Designing a minibinder against a bacterial PUA-like domain

The surface this binder covers runs from a group of aromatic and aliphatic side chains, past several arginines, to an exposed strand edge and the target's C-terminal tail. It belongs to a bacterial protein annotated as containing the RNA-binding PUA-like domain of rRNA small subunit methyltransferase F. All structures and binding outcomes here are computed, not measured.

The target's sequence: MNEIEIFLSSLEERFGIQRECFHKYHLFSRSNDIWCVTKEASDVEFKHVIRRGIRIARVFPHSVRPTTNAIQIFGHLVSKNSLELDEKATRLFLAGKTVDVKPLAGITDGFVVAFYKHYALGVGLLKGSKLKSQVPRSRRVLDSKEIVNHRIEN

The starting binder, with three helices and a short strand in 68 residues: DLEKEIKEYIIKNFLNDLYRDVKKKTKDKKLLKKVKEYLDELYKELVSLEESKEISSRLLGYGFYEKN

Predicted starting complex, target first:
Amino acid sequence: MNEIEIFLSSLEERFGIQRECFHKYHLFSRSNDIWCVTKEASDVEFKHVIRRGIRIARVFPHSVRPTTNAIQIFGHLVSKNSLELDEKATRLFLAGKTVDVKPLAGITDGFVVAFYKHYALGVGLLKGSKLKSQVPRSRRVLDSKEIVNHRIEN
Amino acid sequence: DLEKEIKEYIIKNFLNDLYRDVKKKTKDKKLLKKVKEYLDELYKELVSLEESKEISSRLLGYGFYEKN
Repeated sequence: MNEIEIFLSSLEERFGIQRECFHKYHLFSRSNDIWCVTKEASDVEFKHVIRRGIRIARVFPHSVRPTTNAIQIFGHLVSKNSLELDEKATRLFLAGKTVDVKPLAGITDGFVVAFYKHYALGVGLLKGSKLKSQVPRSRRVLDSKEIVNHRIEN
Repeated sequence: DLEKEIKEYIIKNFLNDLYRDVKKKTKDKKLLKKVKEYLDELYKELVSLEESKEISSRLLGYGFYEKN
């Protein structure tokens, strides 16, 4: 089974994201990453291409894991193993902190998608009533009160 | 408004990833400056969009490239 099939199966099994949702995209592997681009963009020939599409997964020896980009882009397709955070918990989650959560009907321990209203924030690791944020270090908000101070990096 | 802050945060994350990918492929400081200026303008356009699906569509669109 190739790494793209493993990834799509894991999204369907854990998060209920149907494989058919990706039919309008072109998925391709490059090195240890899986990329996603619209079919229109994948068919265009360019003289000088630096980047095409968005990285949606990382490939490891024993797993294929969604990126935070993938969760934020495709979060609206998640139908299970997700939970809503209030404002305080959202700010802590984006800072990379562990947050306390209420008992969750139908949600099992493991990776879950955290939401604030209509926005998927990323993946957290759920164990009982504790949700450990998996927001990558490079994306963590250093001050939970100032989410928007990030600039495009030099 | 936290919703607006989260929208801008998500957009910045995608654009920072794109800029990092460009920095891996070139050391040309003039090109990097042009790319950064382009991304700053793209940021303004994306923040003006109302729906997260519209933002996602723009980000999943064409790959970034340089024409010489």

Each variant is built on the incumbent, the best design so far, and compared with it. Changes are always in the binder, and the residues they contact are the target's.

What do I6M, K23S and L60I do together? They make a poorer predicted binder. Methionine at 6 trades the target's Y116 for L94, and serine at 23 loses the lysine's hydrogen bond to the N154 backbone. Isoleucine at 60 gains T38 but leaves C36 and I54, perhaps because it branches too near the backbone to reach them. The starting design stays.

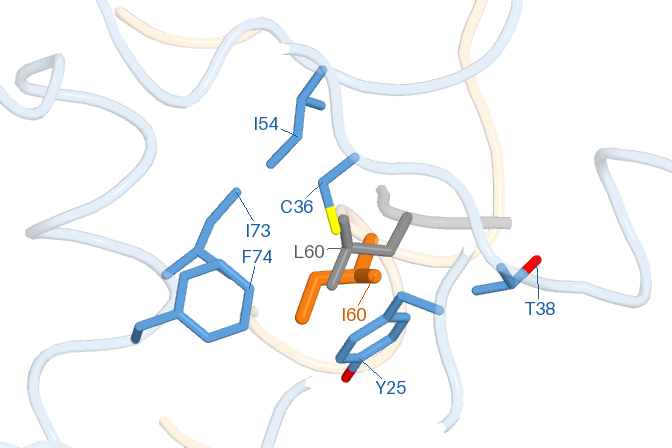
L60I beside the target's Y25, C36, I54, I73 and F74, with the old side chain gray, the new one orange and target residues blue. The close-ups each come from a single predicted structure, whose polar contacts are dashed; a bond that most other predictions lack is treated as absent in the text.

How do N13G and S56N fare? The pair is predicted to strengthen binding, and this variant becomes the incumbent. Glycine at 13 gives up most of the contact with the target's R139. Asparagine at 56, in the third helix, still rests against I73 and adds a hydrogen bond to its backbone. The longer polar side chain may explain the gain, though neither change is tested alone.

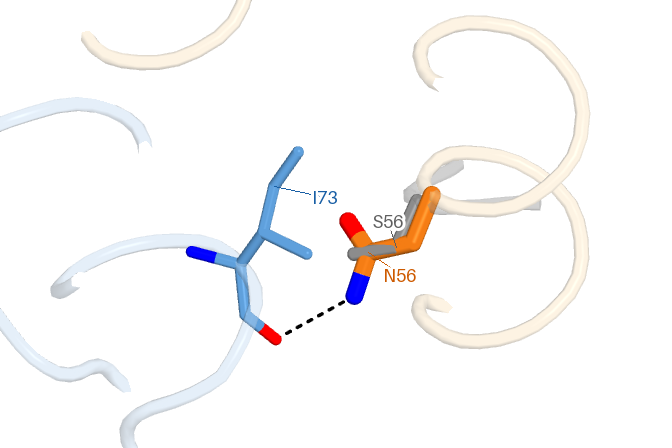
S56N next to the target's I73.

What about D40R with Y62W? These are predicted to be neutral, so the incumbent stays. Position 40 only grazes the target's I152 with either charge. Loop position 62 bonds to G53 through its backbone, which tryptophan can do as well as tyrosine.

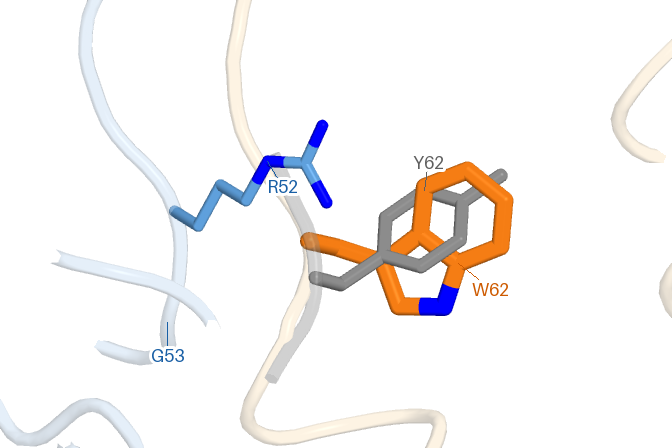
Y62W with the target's R52 and G53.

What happens with L2Y, L18D and L60Y? The combination is predicted to be damaging and is dropped. Aspartate at 18 gains a salt bridge to the target's R51, but tyrosine at 60 loses I54 and the backbone bond to T38, suggesting the ring fits poorly. Tyrosine at 2 swaps I147 for R91, while the binder's E5 loses its salt bridge to that arginine.

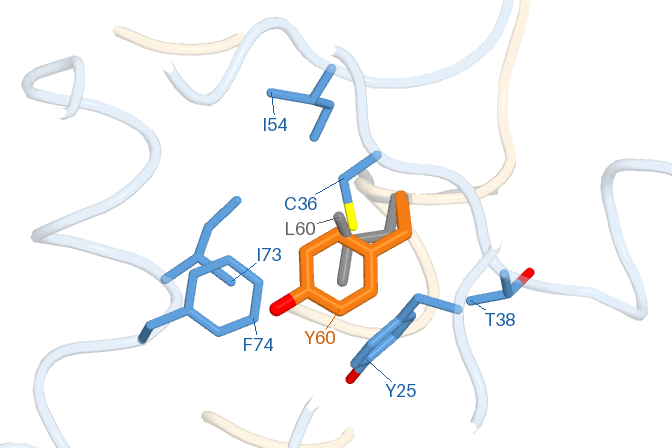
L60Y among the target's Y25, T38, I54, I73 and F74.

How does the binder respond to Y9M and D21N? Binding is predicted to weaken, and neither is kept. Methionine at 9, in the first helix, preserves contact with the target's L94 and V141 but has no hydroxyl to bond with the R139 backbone. Uncharged asparagine at 21 forfeits the salt bridges to R51 and R55. Either loss could matter.

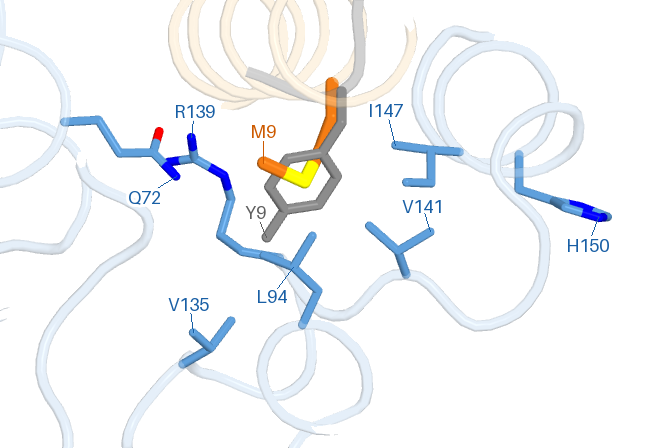
Y9M near the target's L94, R139 and V141.

What is the effect of L2K and S52T? They are predicted to be harmful, leaving the incumbent in place. Lysine at 2 keeps the target's E87 but loses T90, Y116 and I147. It also brings a positive charge near R91, whose salt bridge with the binder's E5 disappears. Position 52 hardly reaches Y119 either way, so the lysine is the likelier cause.

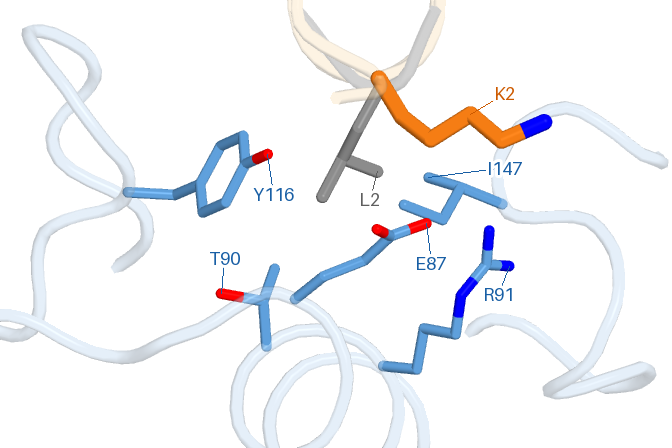
L2K beside the target's E87, T90, R91 and Y116.

Where do Y9A, I10V and D21F lead? To a poorer predicted binder, which is set aside. Alanine at 9 is too short to reach the target's L94 or bond to R139, while valine at 10 retains Q72. Phenylalanine at 21 lies against W35, I50 and R51, but this packing comes at the cost of the aspartate's salt bridges.

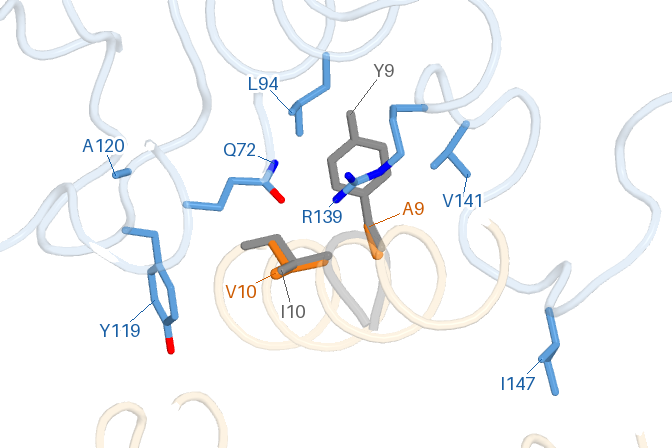
Y9A and I10V with the target's Q72, L94, R139 and V141.

What comes of E8R and V22Y? Both are predicted to be tolerated, without displacing the incumbent. Glutamate at 8 only brushes the target's V148, so little is lost when arginine finds no steady partner. Tyrosine at 22 meets I50 just as valine does.

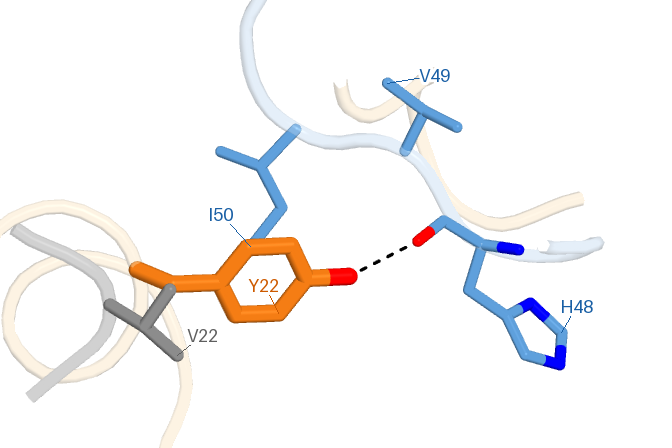
V22Y by the target's H48, V49 and I50.

How do Y9N, G13N and N68E perform? This set is predicted to be deleterious and is discarded. Asparagine at 9 loses the target's L94 and the bond to R139, and scarcely meets V141. Restoring asparagine at 13 recovers packing against R139, while position 68 goes from faint contact to nothing steady. The missing tyrosine seems the largest loss.

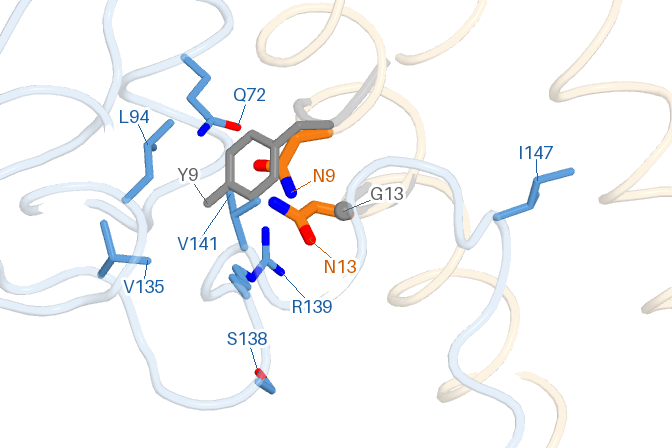
Y9N and G13N near the target's L94, R139 and V141.

What follows from G13S, F64E and N68D? The variant is predicted to weaken binding, so the incumbent holds. Serine at 13 touches the target's R139, and aspartate at 68 has no lasting partner. With glutamate at 64, the binder's strand loses its backbone hydrogen bonds to I50 and R51. That lost pairing is a plausible cause, though the glutamate may not be solely responsible.

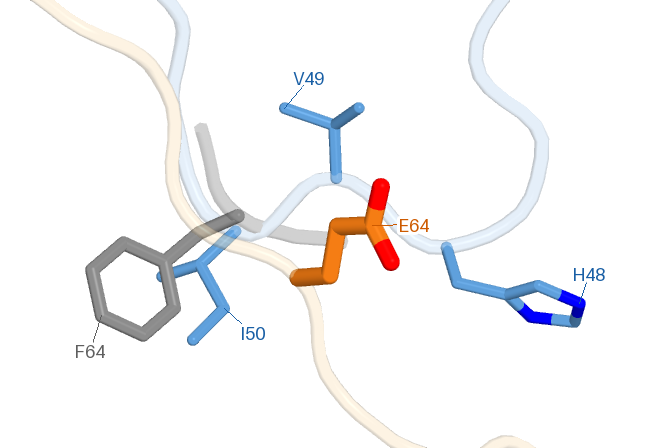
F64E at the target's H48, V49 and I50, with the old binder laid onto the new pose.

What do F14I, G63A and E66I bring? They are predicted to be advantageous, and all pass into a new incumbent. Isoleucine at 14 keeps the target's I73 and exchanges I54 for N69. Alanine at 63 adds a methyl group against R52. Isoleucine at 66 retains the backbone bond to H48 while packing against H48 and I50, and the binder's Y65 picks up V49. A snugger strand may be the reason, but the credit cannot be divided.

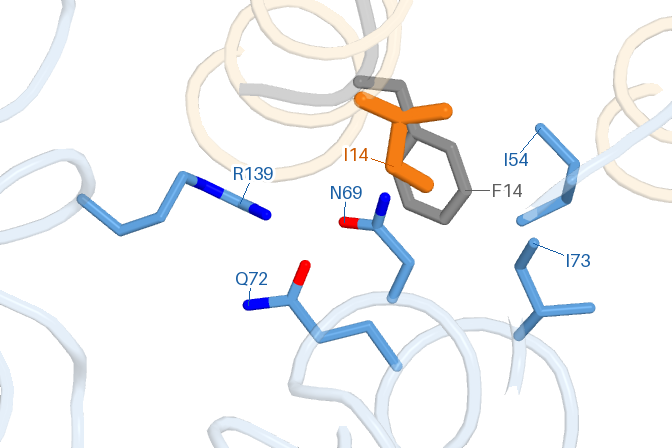
F14I among the target's I54, N69 and I73.

How do L60I and F64D work out? The result is a poorer predicted binder, and the incumbent remains. Isoleucine at 60 gains the target's V37 but again loses I54, along with the backbone bond to T38. Aspartate at 64 drops the pairing with I50 and R51, so neighboring anchors slip together.

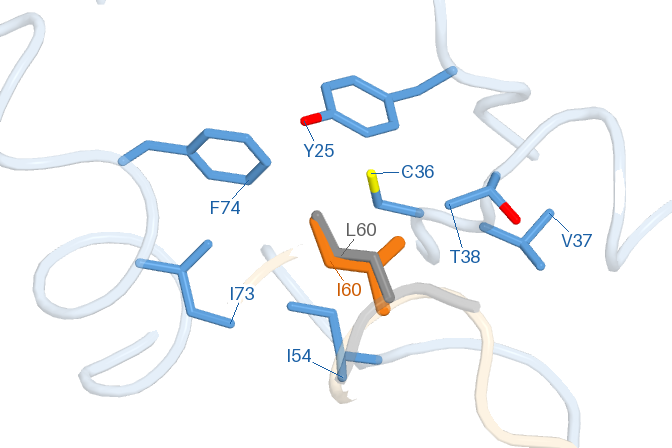
L60I with the target's V37, T38, I54, I73 and F74.

What if F64D comes with S52L and S57E? This trio is predicted to be harmless, though it is not adopted. Here aspartate at 64 keeps its backbone bonds to the target's I50 and R51, so the pairing does not require phenylalanine. Leucine at 52 reaches Y119 and glutamate at 57 hydrogen bonds to Y25, without a net predicted gain.

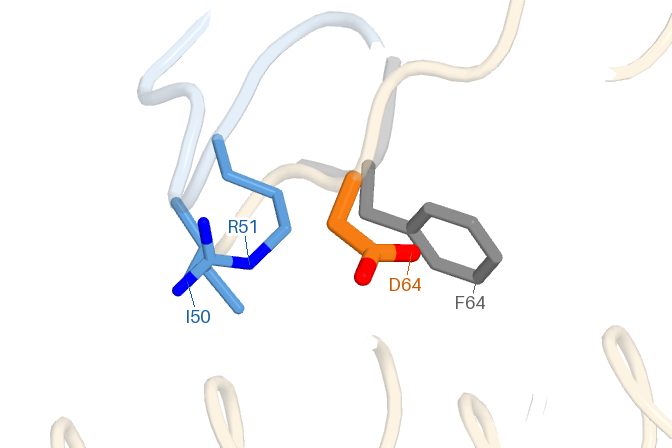
F64D alongside the target's I50 and R51.

What do I6A, N16D and L60M do? They give a far poorer predicted binder, which is dropped. Alanine at 6 keeps the target's Y119 but loses Y116 and L121, probably leaving a hydrophobic gap. Aspartate at 16 lets go of I152 and E153, perhaps repelled by that glutamate. Methionine at 60 keeps most of leucine's partners but swaps F74 for V37. The binder's D17 also shifts its salt bridge from R139 to R55.

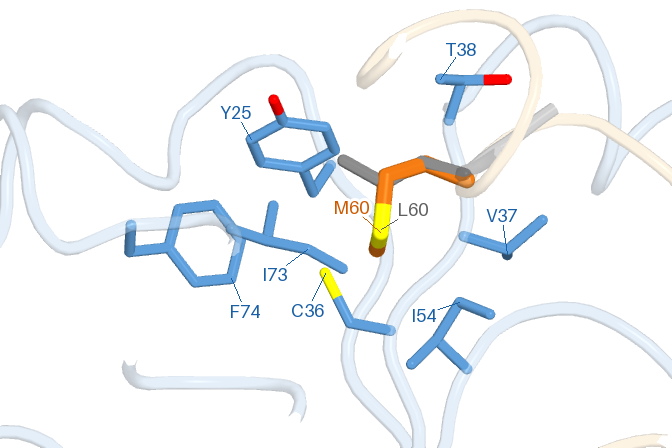
L60M among the target's Y25, V37, I54, I73 and F74.

And L31F, F64D and K67E? Their effect is predicted to be neutral, and the incumbent stands. Phenylalanine at 31 reaches the target's I50, while position 67 stays out of steady contact. Aspartate at 64 keeps a backbone bond to R51 and forms a salt bridge with it, but the binder's D21 loses its own, so the gain may simply be an exchange.

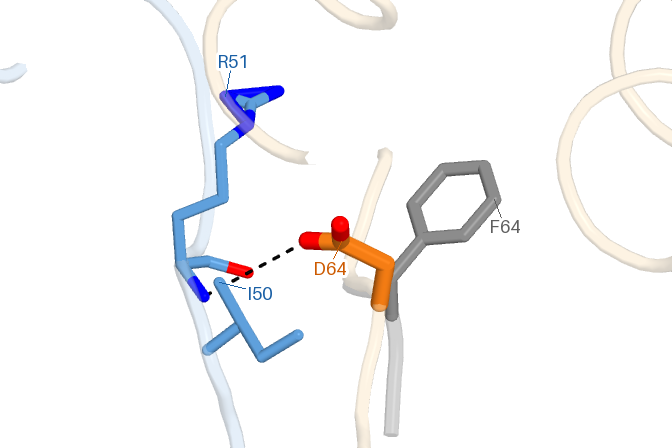
F64D next to the target's I50 and R51.

What about N56Q and Y65R? The pair is predicted to be damaging and is not kept. Glutamine at 56 preserves the bond to the target's I73 and adds one to H76. Arginine at 65 keeps F46 but loses V49, and the binder's I66 no longer packs against H48. A charged side chain may suit this nonpolar patch less well than a ring.

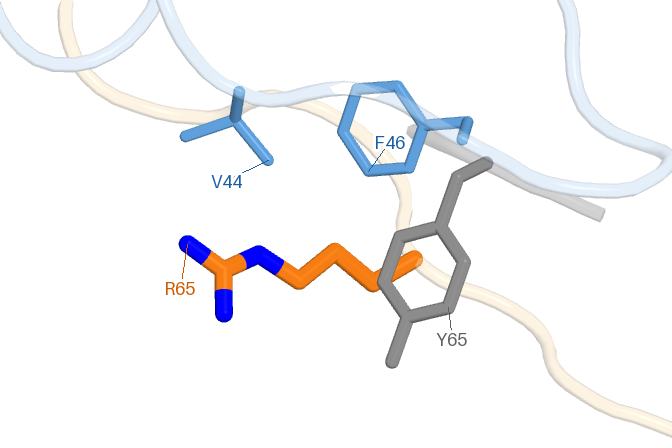
Y65R near the target's V44 and F46, with the old binder laid onto the new pose.

How do L2Y, R20E and L59F fare? Binding is predicted to weaken, so the incumbent is retained. Tyrosine at 2 adds the target's R91 and phenylalanine at 59 gains I73. Glutamate at 20, however, replaces a salt bridge to E153 with a like charge, and the binder's N16 loses its bond to the E153 backbone. A loosened tail could outweigh the added packing.

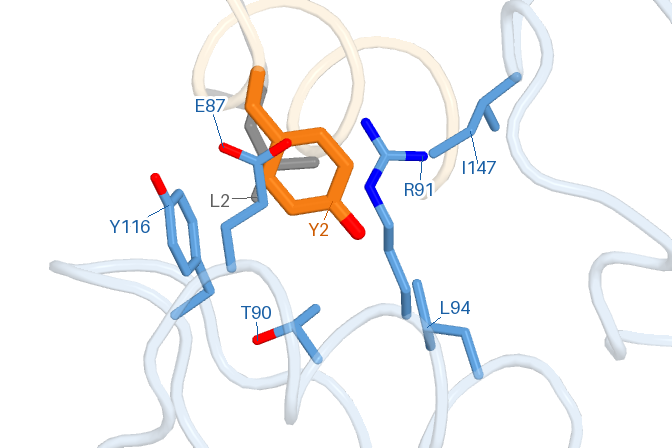
L2Y beside the target's E87, T90, R91 and Y116.

The best design overall carries N13G, F14I, S56N, G63A and E66I. It is a far better predicted binder than the start, with a confidently modelled interface.

Its sequence: DLEKEIKEYIIKGILNDLYRDVKKKTKDKKLLKKVKEYLDELYKELVSLEESKEINSRLLGYAFYIKN

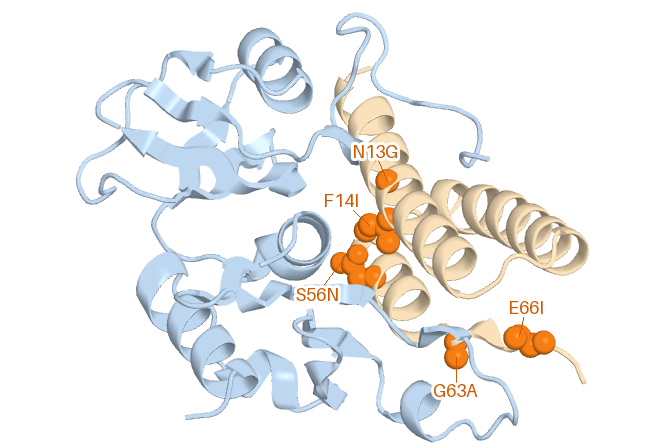
The whole final complex, with the target pale blue, the binder pale orange and side chains that differ from the start as orange spheres.

What does this target want? Since the changes come in groups, single-position preferences are inferences. In the first helix, the predictions favor aliphatic L2 and I6 against the target's Y116 and its neighbors, and Y9, whose ring covers L94 and V141 while its hydroxyl bonds to R139. The binder's D17 and D21 suit the target's arginines, and its N16 and R20 hold the tail at E153.

Further along, the predictions favor an amide at 56 for the target's I73 backbone and leucine at 60 among Y25, C36, I54, I73 and F74. They also favor backbone pairing with the target's H48, I50 and R51, supported by the binder's A63, Y65 and I66. Position 64 appears flexible provided the strand stays paired. They weigh against shrinking 6 or 9, replacing L60, removing the charge at 21, and placing like charges beside the target's R91 or E153.